The target was a short-chain dehydrogenase/reductase (SDR) from Burkholderiaceae: MSNLEGKVAVVTGGTGGIGKGVALQLAAAGATVVISGRSVAKADAVLAELRQSGATADFIAGDVRSKDDMTALAEETASRYGGIDIVVANAGGNDDEARSPQVRGPFVEIDLARVAAVVAENTSAKLLPVQAALPFMRPRGGGSVIFLTSEGGRVPTPGQTAVSTFAGGLIRASKVIARELARDRIRVNCVCVTVVRDSPSWEAVFGEASKVSEHHRKQYEKIVAGCPLGVAAPTDIGRVVAFLASDESAYLTGATLSPTGGLTIH

The starting binder was a 115-residue nanobody: QLQLVESGGGLVQAGGSMRLSCAASRNIDDMSVGWHRQAPGKQRELVAFIYKGKTYYADSVKGRFTISRDNTKNTVYLQMNSLKVEDTAVYYCAAFDRPDVRHYWGQGTQVTVSS

Structure prediction before any mutation:
Amino acid sequence: MSNLEGKVAVVTGGTGGIGKGVALQLAAAGATVVISGRSVAKADAVLAELRQSGATADFIAGDVRSKDDMTALAEETASRYGGIDIVVANAGGNDDEARSPQVRGPFVEIDLARVAAVVAENTSAKLLPVQAALPFMRPRGGGSVIFLTSEGGRVPTPGQTAVSTFAGGLIRASKVIARELARDRIRVNCVCVTVVRDSPSWEAVFGEASKVSEHHRKQYEKIVAGCPLGVAAPTDIGRVVAFLASDESAYLTGATLSPTGGLTIH
Amino acid sequence: QLQLVESGGGLVQAGGSMRLSCAASRNIDDMSVGWHRQAPGKQRELVAFIYKGKTYYADSVKGRFTISRDNTKNTVYLQMNSLKVEDTAVYYCAAFDRPDVRHYWGQGTQVTVSS
């Protein structure tokens, strides 16, 4: 298990799904973990689990699309815990809209105005928390930024014009940011996921009230059947993130990892 | 596989005392073991835990509740004193296995505090 004792981590979208699994893994590795999200009620349950693991844990409400909220998140984290070492940019700007049939579907049928809006919101959602954290990371003498995004940014999946755009753009942007922040000894890496159990995407497809087209659902069923190592749990992703957060990956920056259980090969 | 069985719940008058037990099916010495509670319509909240001799208590129960463990019996106890109506909830035992990053949960025991 990676050692993160003495590190302060911020996880956006940490109140459920992959973000919860990441937060738990960072906490188990010894980090102080600040989760962010919009739901106070979901945060309380996650905080209870984080704290029972023996970690110092906290929640600061915020909308990843708001510069003011992300500034407040970073300032409050640093005020309470002395700085920021790790930023996990996991929350999407509008994941429900990104999954709607008018945004995810055949190129000839999707609504390009809605696609453009989703691209802008998801891009802001990933970048704002990182930019806001930098003033509190630099005084620490280094750090680790992990962008979580979709494998759809690396492989062409039918129906994923919007996802491919914002995820592909984020993968490239992460490499630009990695080059710029290397002088501050802040590493920047990207993790591209496919289907993960108990994630918002998993719940949208397989939950009680499906919010996706039949095409989208069948695509997910094929992915689930096609993973040689099985479908990941959030903790499988969390272990990759904990490695990238730790000194064990001190020589990795600008990298893109696809923990897809062998569904994709690069 | 780990099984946790809670016991000791029931009905008690406000101001009274009650002790909950959480019996484990195997050794839990290296695990963080704690109690969570869930009142109707509310999210589950951490009440107390014990790990390697260190204890934690939620602010709402400090000074009233005491967590302890008996490693010879693989059992963790929650002594609840000066009970309030607000303590009414289903109480769940939870053990956290740090190497596997995994929580094991009991089925819960009802505590009802009447005024």

The site was largely helical, comprising target Leu24, Gln25 and Ala28, a stretch from Ala41 to Gly54, and nearby Met1, Thr235 and Arg239. In the starting complex, target Gln52 formed hydrogen bonds with binder Ser32, His36 and the backbone of Ala94, while binder Leu46 and Phe49 lay against it. Phe96, Arg98 and Val101 of the binder's CDR3 loop gathered around target Ala28.

Residues were numbered sequentially along each chain, not by an antibody scheme. All structures and binding effects were computed, so they are plausible estimates rather than measurements. Each candidate was made from, and compared with, the best design so far, termed the template.

Replacement of binder His103 to Met, in CDR3, improved predicted binding. Histidine had rested against target Glu49, and methionine kept that contact while also reaching Gln52. Its flexible, nonpolar side chain probably fitted better along the aliphatic parts of these polar residues. Met103 was carried forward.

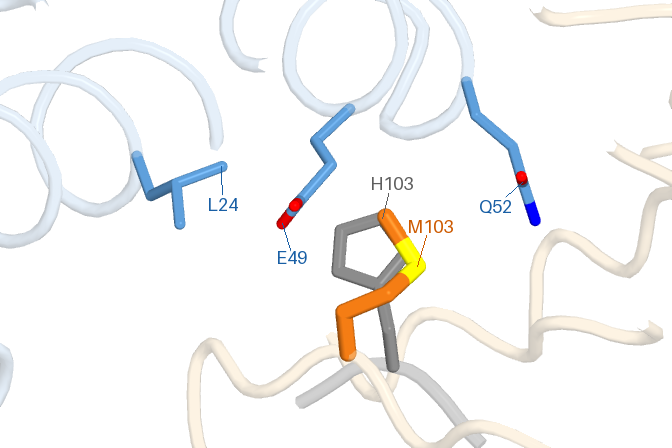
Binder His103 to Met, with the old side chain in gray, the new one in orange, and target Leu24, Glu49 and Gln52 in blue. Dashes in these pictures mark polar contacts in a single prediction; the discussion ignores those that don't recur across predictions.

With Ala95 to Asn, also in CDR3, predicted affinity was lower. Both side chains only grazed target Gln52, but binder Met103 lost its contact with that residue, and binder Trp105 parted from target Glu49. The larger, polar asparagine may have disturbed the seating of the loop. Ala95 was retained.

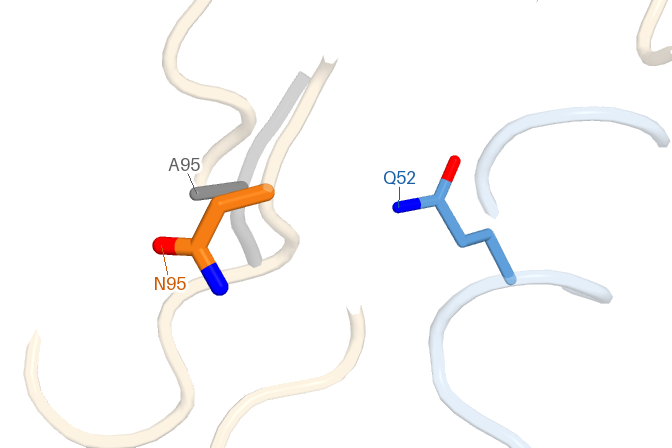
Binder Ala95 to Asn, beside target Gln52.

The CDR3 replacement Arg98 to Phe left predicted binding essentially unchanged. Arginine had lain against target Ala28 and hydrogen-bonded to its backbone, whereas phenylalanine contacted Ala28 and Ser53 without that bond. The added packing may have roughly offset the loss, and the template kept Arg98.

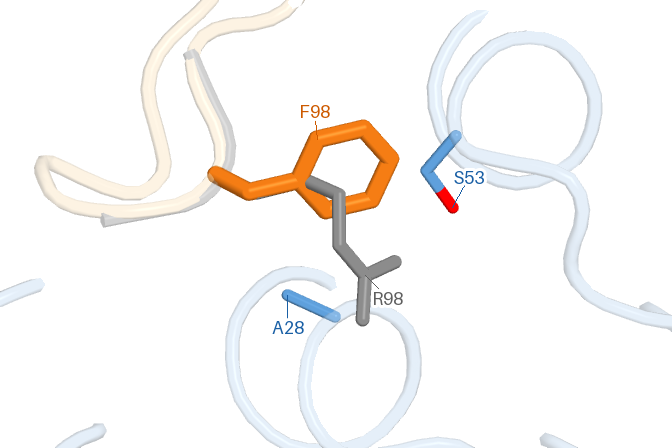
Binder Arg98 to Phe, with target Ala28 and Ser53.

Changing Tyr51 to Ile, in CDR2, gave higher predicted affinity. Tyrosine had made no consistent contact with the target, and isoleucine only brushed target Ser53 and Gly54. A smaller aliphatic side chain may have been easier to accommodate at the rim, although such light contacts did not fully explain the gain. This candidate became the template.

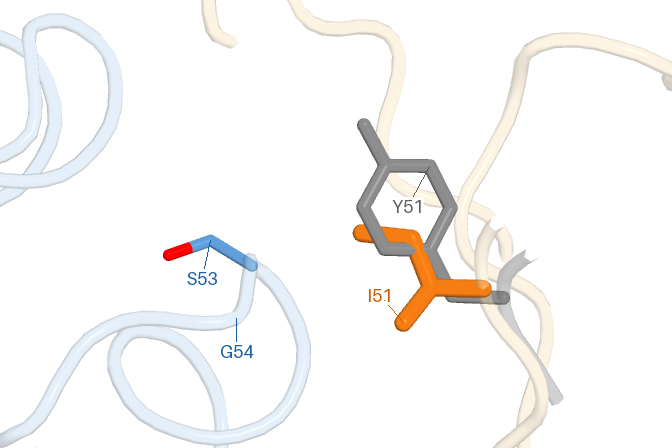
Binder Tyr51 to Ile, near target Ser53 and Gly54.

A candidate combining Phe49 to Lys in CDR2 with Val101 to Ile in CDR3 had greatly reduced predicted binding. In the template, Phe49 leaned on target Arg51 and Gln52, and Val101 sat against target Leu24, Gln25 and Ala28. The candidate could not be placed reliably on the target. A positive charge beside Arg51 or extra bulk near Leu24 could have been responsible, but the effects were not separated. Neither replacement was kept.

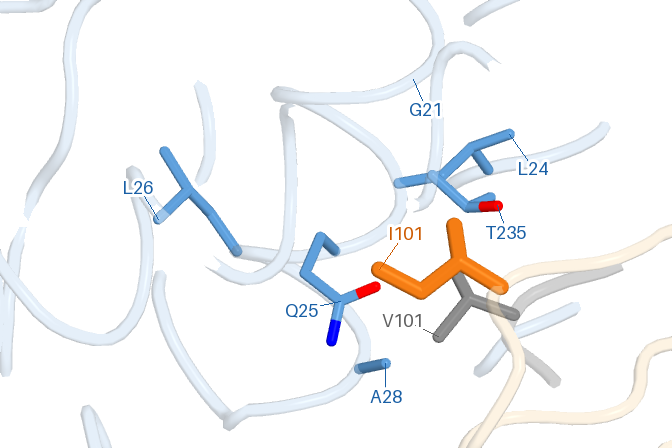
Binder Val101 to Ile, overlaid on the template's pose, with target residues including Leu24, Gln25, Ala28 and Thr235.

For Ala94 to Asn, at the base of CDR3, predicted affinity was far lower. Alanine had hydrogen-bonded to target Gln52 through its backbone, and no dependable complex was obtained with asparagine. Because that bond needed no side chain, a larger one presumably crowded the surroundings of Gln52. Ala94 stayed.

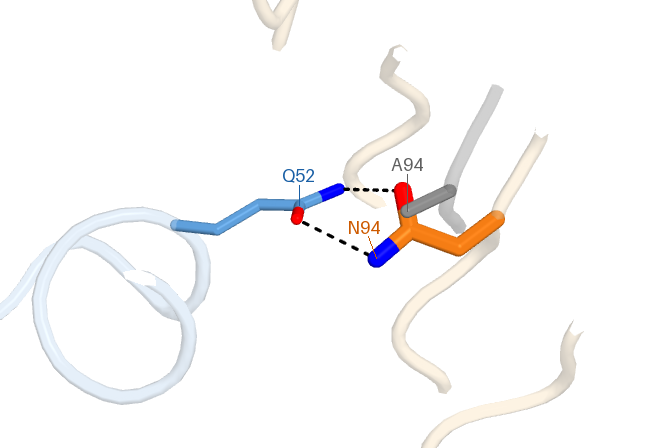
Binder Ala94 to Asn, beside target Gln52.

Pairing Ser32 to Thr in CDR1 with Arg98 to Tyr in CDR3 sharply reduced predicted binding. Ser32 had fitted against target Gln52, with hydrogen bonds involving the backbone of each, while Arg98 had bonded to the backbone of target Ala28. The candidate's binding geometry was uncertain. Threonine's extra methyl group may have obstructed the approach to Gln52, though a contribution from tyrosine could not be excluded. The template was retained.

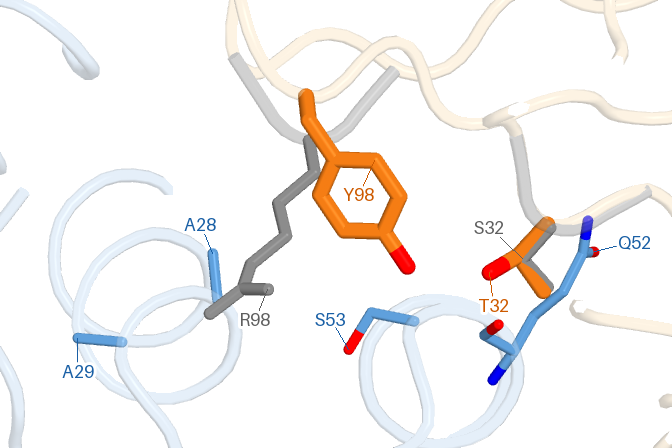
Binder Ser32 to Thr and Arg98 to Tyr, overlaid on the template's pose, with target Ala28, Ala29, Gln52 and Ser53.

Gly34 to Gln, in CDR1, lowered predicted affinity. Glycine had made only glancing contact with target Gln52. With glutamine the nanobody adopted a different pose, in which the new residue lay against target Ser79 and hydrogen-bonded to its side chain and backbone. The original arrangement probably lacked room for a long side chain, and the new bonds apparently did not compensate for leaving it. Gly34 was kept.

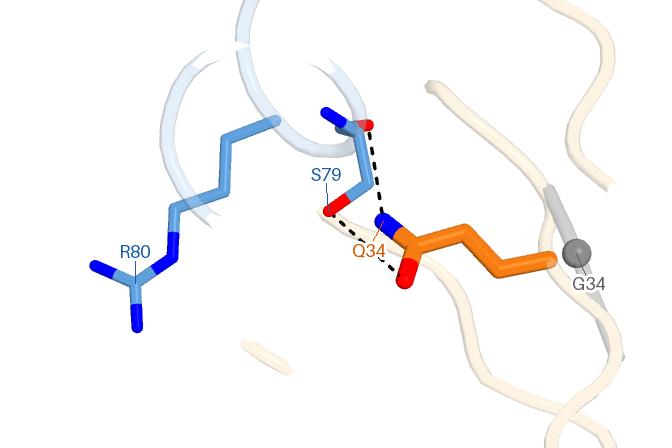
Binder Gly34 to Gln, with the template overlaid on the new pose near target Ser79 and Arg80.

When binder Met103 was changed to Ser, predicted binding was much reduced. Methionine had spanned target Glu49 and Gln52, and the serine candidate had no well-defined position on the target. Together with the histidine comparison, this suggested a need for length and nonpolar surface, both of which serine lacks. Met103 remained.

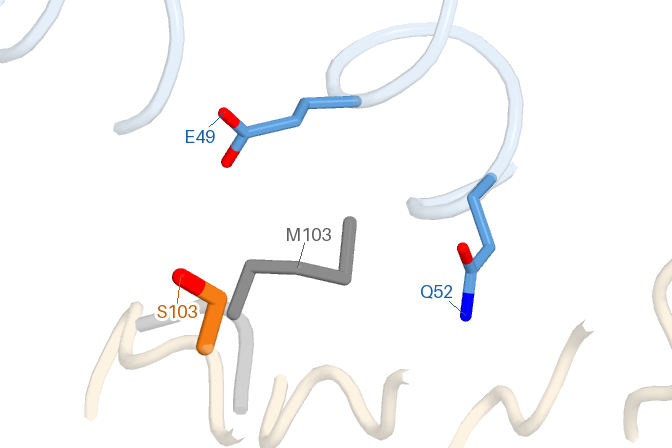
Binder Met103 to Ser, with target Glu49 and Gln52.

The binder replacement Ser32 to Val gave far lower predicted affinity. Serine's close, hydrogen-bonded fit with target Gln52 gave way to an unreliable complex. Valine lacks the hydroxyl and, like threonine, branches next to the backbone, so both candidates were consistent with a need for a small, unbranched residue. The template kept Ser32.

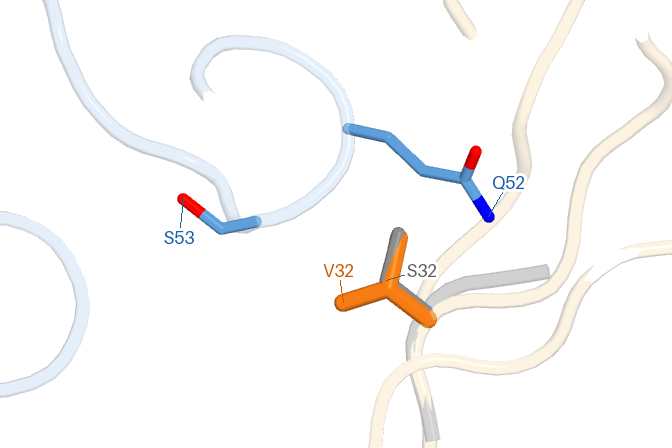
Binder Ser32 to Val, with target Gln52 and Ser53.

Binder Gly34 to Asp together with Arg98 to Trp strongly reduced predicted binding. The original residues had lain by target Gln52 and Ala28, respectively, and no trustworthy contacts could be assigned to the new ones. Crowding at position 34 would agree with the glutamine result, but the added charge or the bulky tryptophan might also have mattered. Both were set aside.

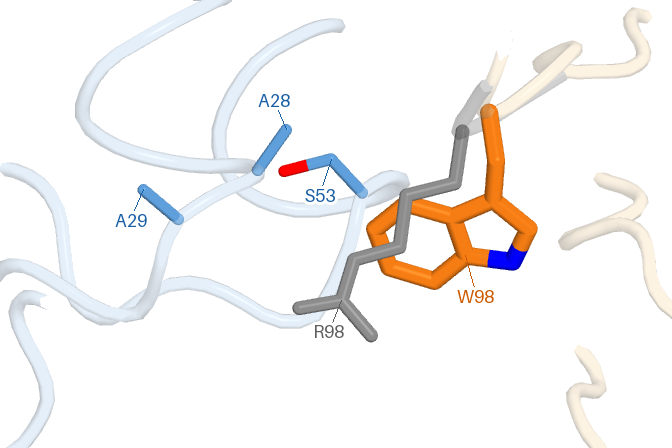
Binder Arg98 to Trp, overlaid on the template's pose, with target Ala28, Ala29 and Ser53.

With the adjacent CDR3 replacements Arg98 to Phe and Pro99 to Glu, predicted binding was improved. Phe98 again exchanged the hydrogen bond to target Ala28 for packing against Ala28 and Ser53, and Glu99 preserved proline's backbone hydrogen bond to target Arg239. Elsewhere, binder Phe49 gained contact with target Gly54, while binder Leu46 lost contact with target Ala48. Phe98 alone had made little difference in an earlier template, which pointed to Glu99 or the combination. Removing proline may have let the loop settle, and a negative charge may have suited the vicinity of Arg239, but Glu99 was never examined alone. Both replacements entered the template.

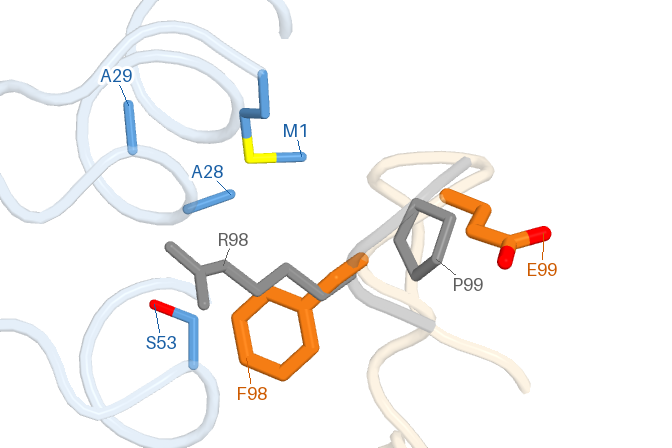
Binder Arg98 to Phe and Pro99 to Glu, with target Met1, Ala28, Ala29 and Ser53.

A candidate carrying Phe49 to Tyr in CDR2 and Phe96 to Thr in CDR3 had much lower predicted affinity. Phe49 had covered target Arg51, Gln52 and Gly54, and Phe96 had bridged target Leu24, Ala28 and Ser53. No convincing pose emerged for the candidate. Threonine was probably too short to form that bridge, and tyrosine's hydroxyl may have fitted poorly, but neither effect was isolated. Both phenylalanines were retained.

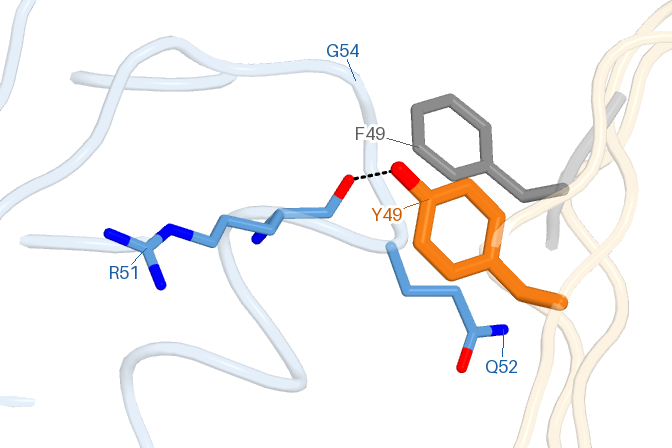
Binder Phe49 to Tyr, with target Arg51, Gln52 and Gly54.

Binder Phe49 to Lys and Val101 to Ile, applied to the updated template, again greatly reduced predicted binding. Here Val101 had contacted target Leu24, Gln25 and Thr235, and Phe49 had extended from target Arg51 to Gly54. The candidate's placement was once more uncertain, suggesting that the altered CDR3 had not made this pair easier to accommodate. It was not adopted.

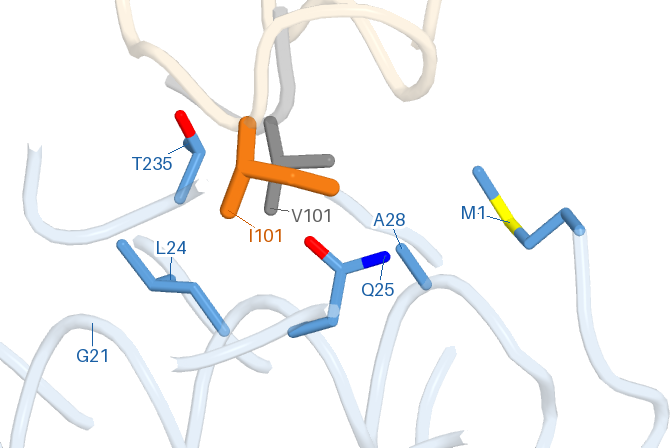
Binder Val101 to Ile, overlaid on the template's pose, with target residues including Met1, Leu24, Gln25 and Thr235.

Combining binder Phe49 to Thr with Ala94 to Gln made predicted affinity far lower. Both original residues had engaged target Gln52. The candidate took a different pose, with Thr49 skimming target Arg80 and Gln94 hydrogen-bonded to the backbone of target Ser79. Loss of the ring, added bulk at position 94, or both may have spoiled the fit around Gln52. The template was kept.

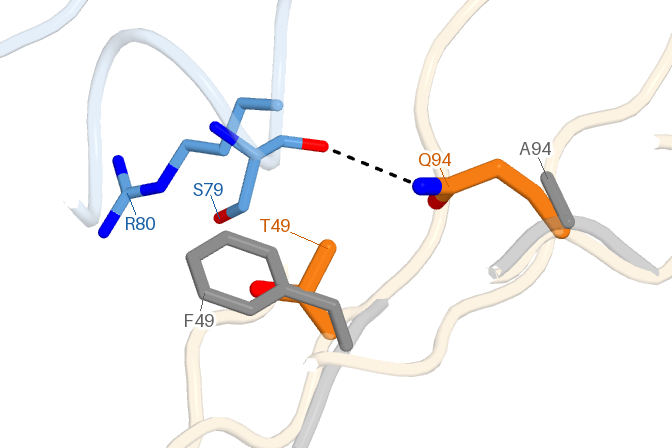
Binder Phe49 to Thr and Ala94 to Gln, with the template overlaid on the new pose near target Ser79 and Arg80.

The best design overall carried Tyr51 to Ile, Arg98 to Phe, Pro99 to Glu and His103 to Met. Its predicted binding was greatly improved over the start, and its interface was modelled with confidence.

Its sequence was: QLQLVESGGGLVQAGGSMRLSCAASRNIDDMSVGWHRQAPGKQRELVAFIIKGKTYYADSVKGRFTISRDNTKNTVYLQMNSLKVEDTAVYYCAAFDFEDVRMYWGQGTQVTVSS

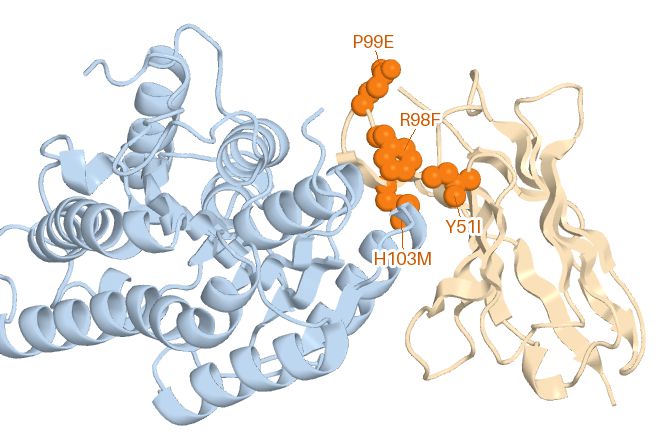
The whole final complex, with the target in pale blue, the binder in pale orange, and side chains differing from the start as orange spheres.

The predictions favored a binder that closely enclosed target Gln52, using hydrogen bonds from Ser32, His36 and the Ala94 backbone, and nonpolar packing from Leu46, Phe49 and a long, flexible Met103. A second, hydrophobic group of binder residues, Phe96, Phe98 and Val101, covered the surface around target Leu24, Ala28 and Ser53. At the edges, isoleucine was preferred to tyrosine at binder position 51, and Glu99 was favored alongside Phe98. The predictions argued against enlarging binder Ser32, Gly34, Ala94 or Ala95, shortening Met103, or, on the evidence of paired replacements only, altering Phe49, Phe96 or Val101. New hydrogen bonds were no advantage when they came with a pose that gave up the fit around target Gln52.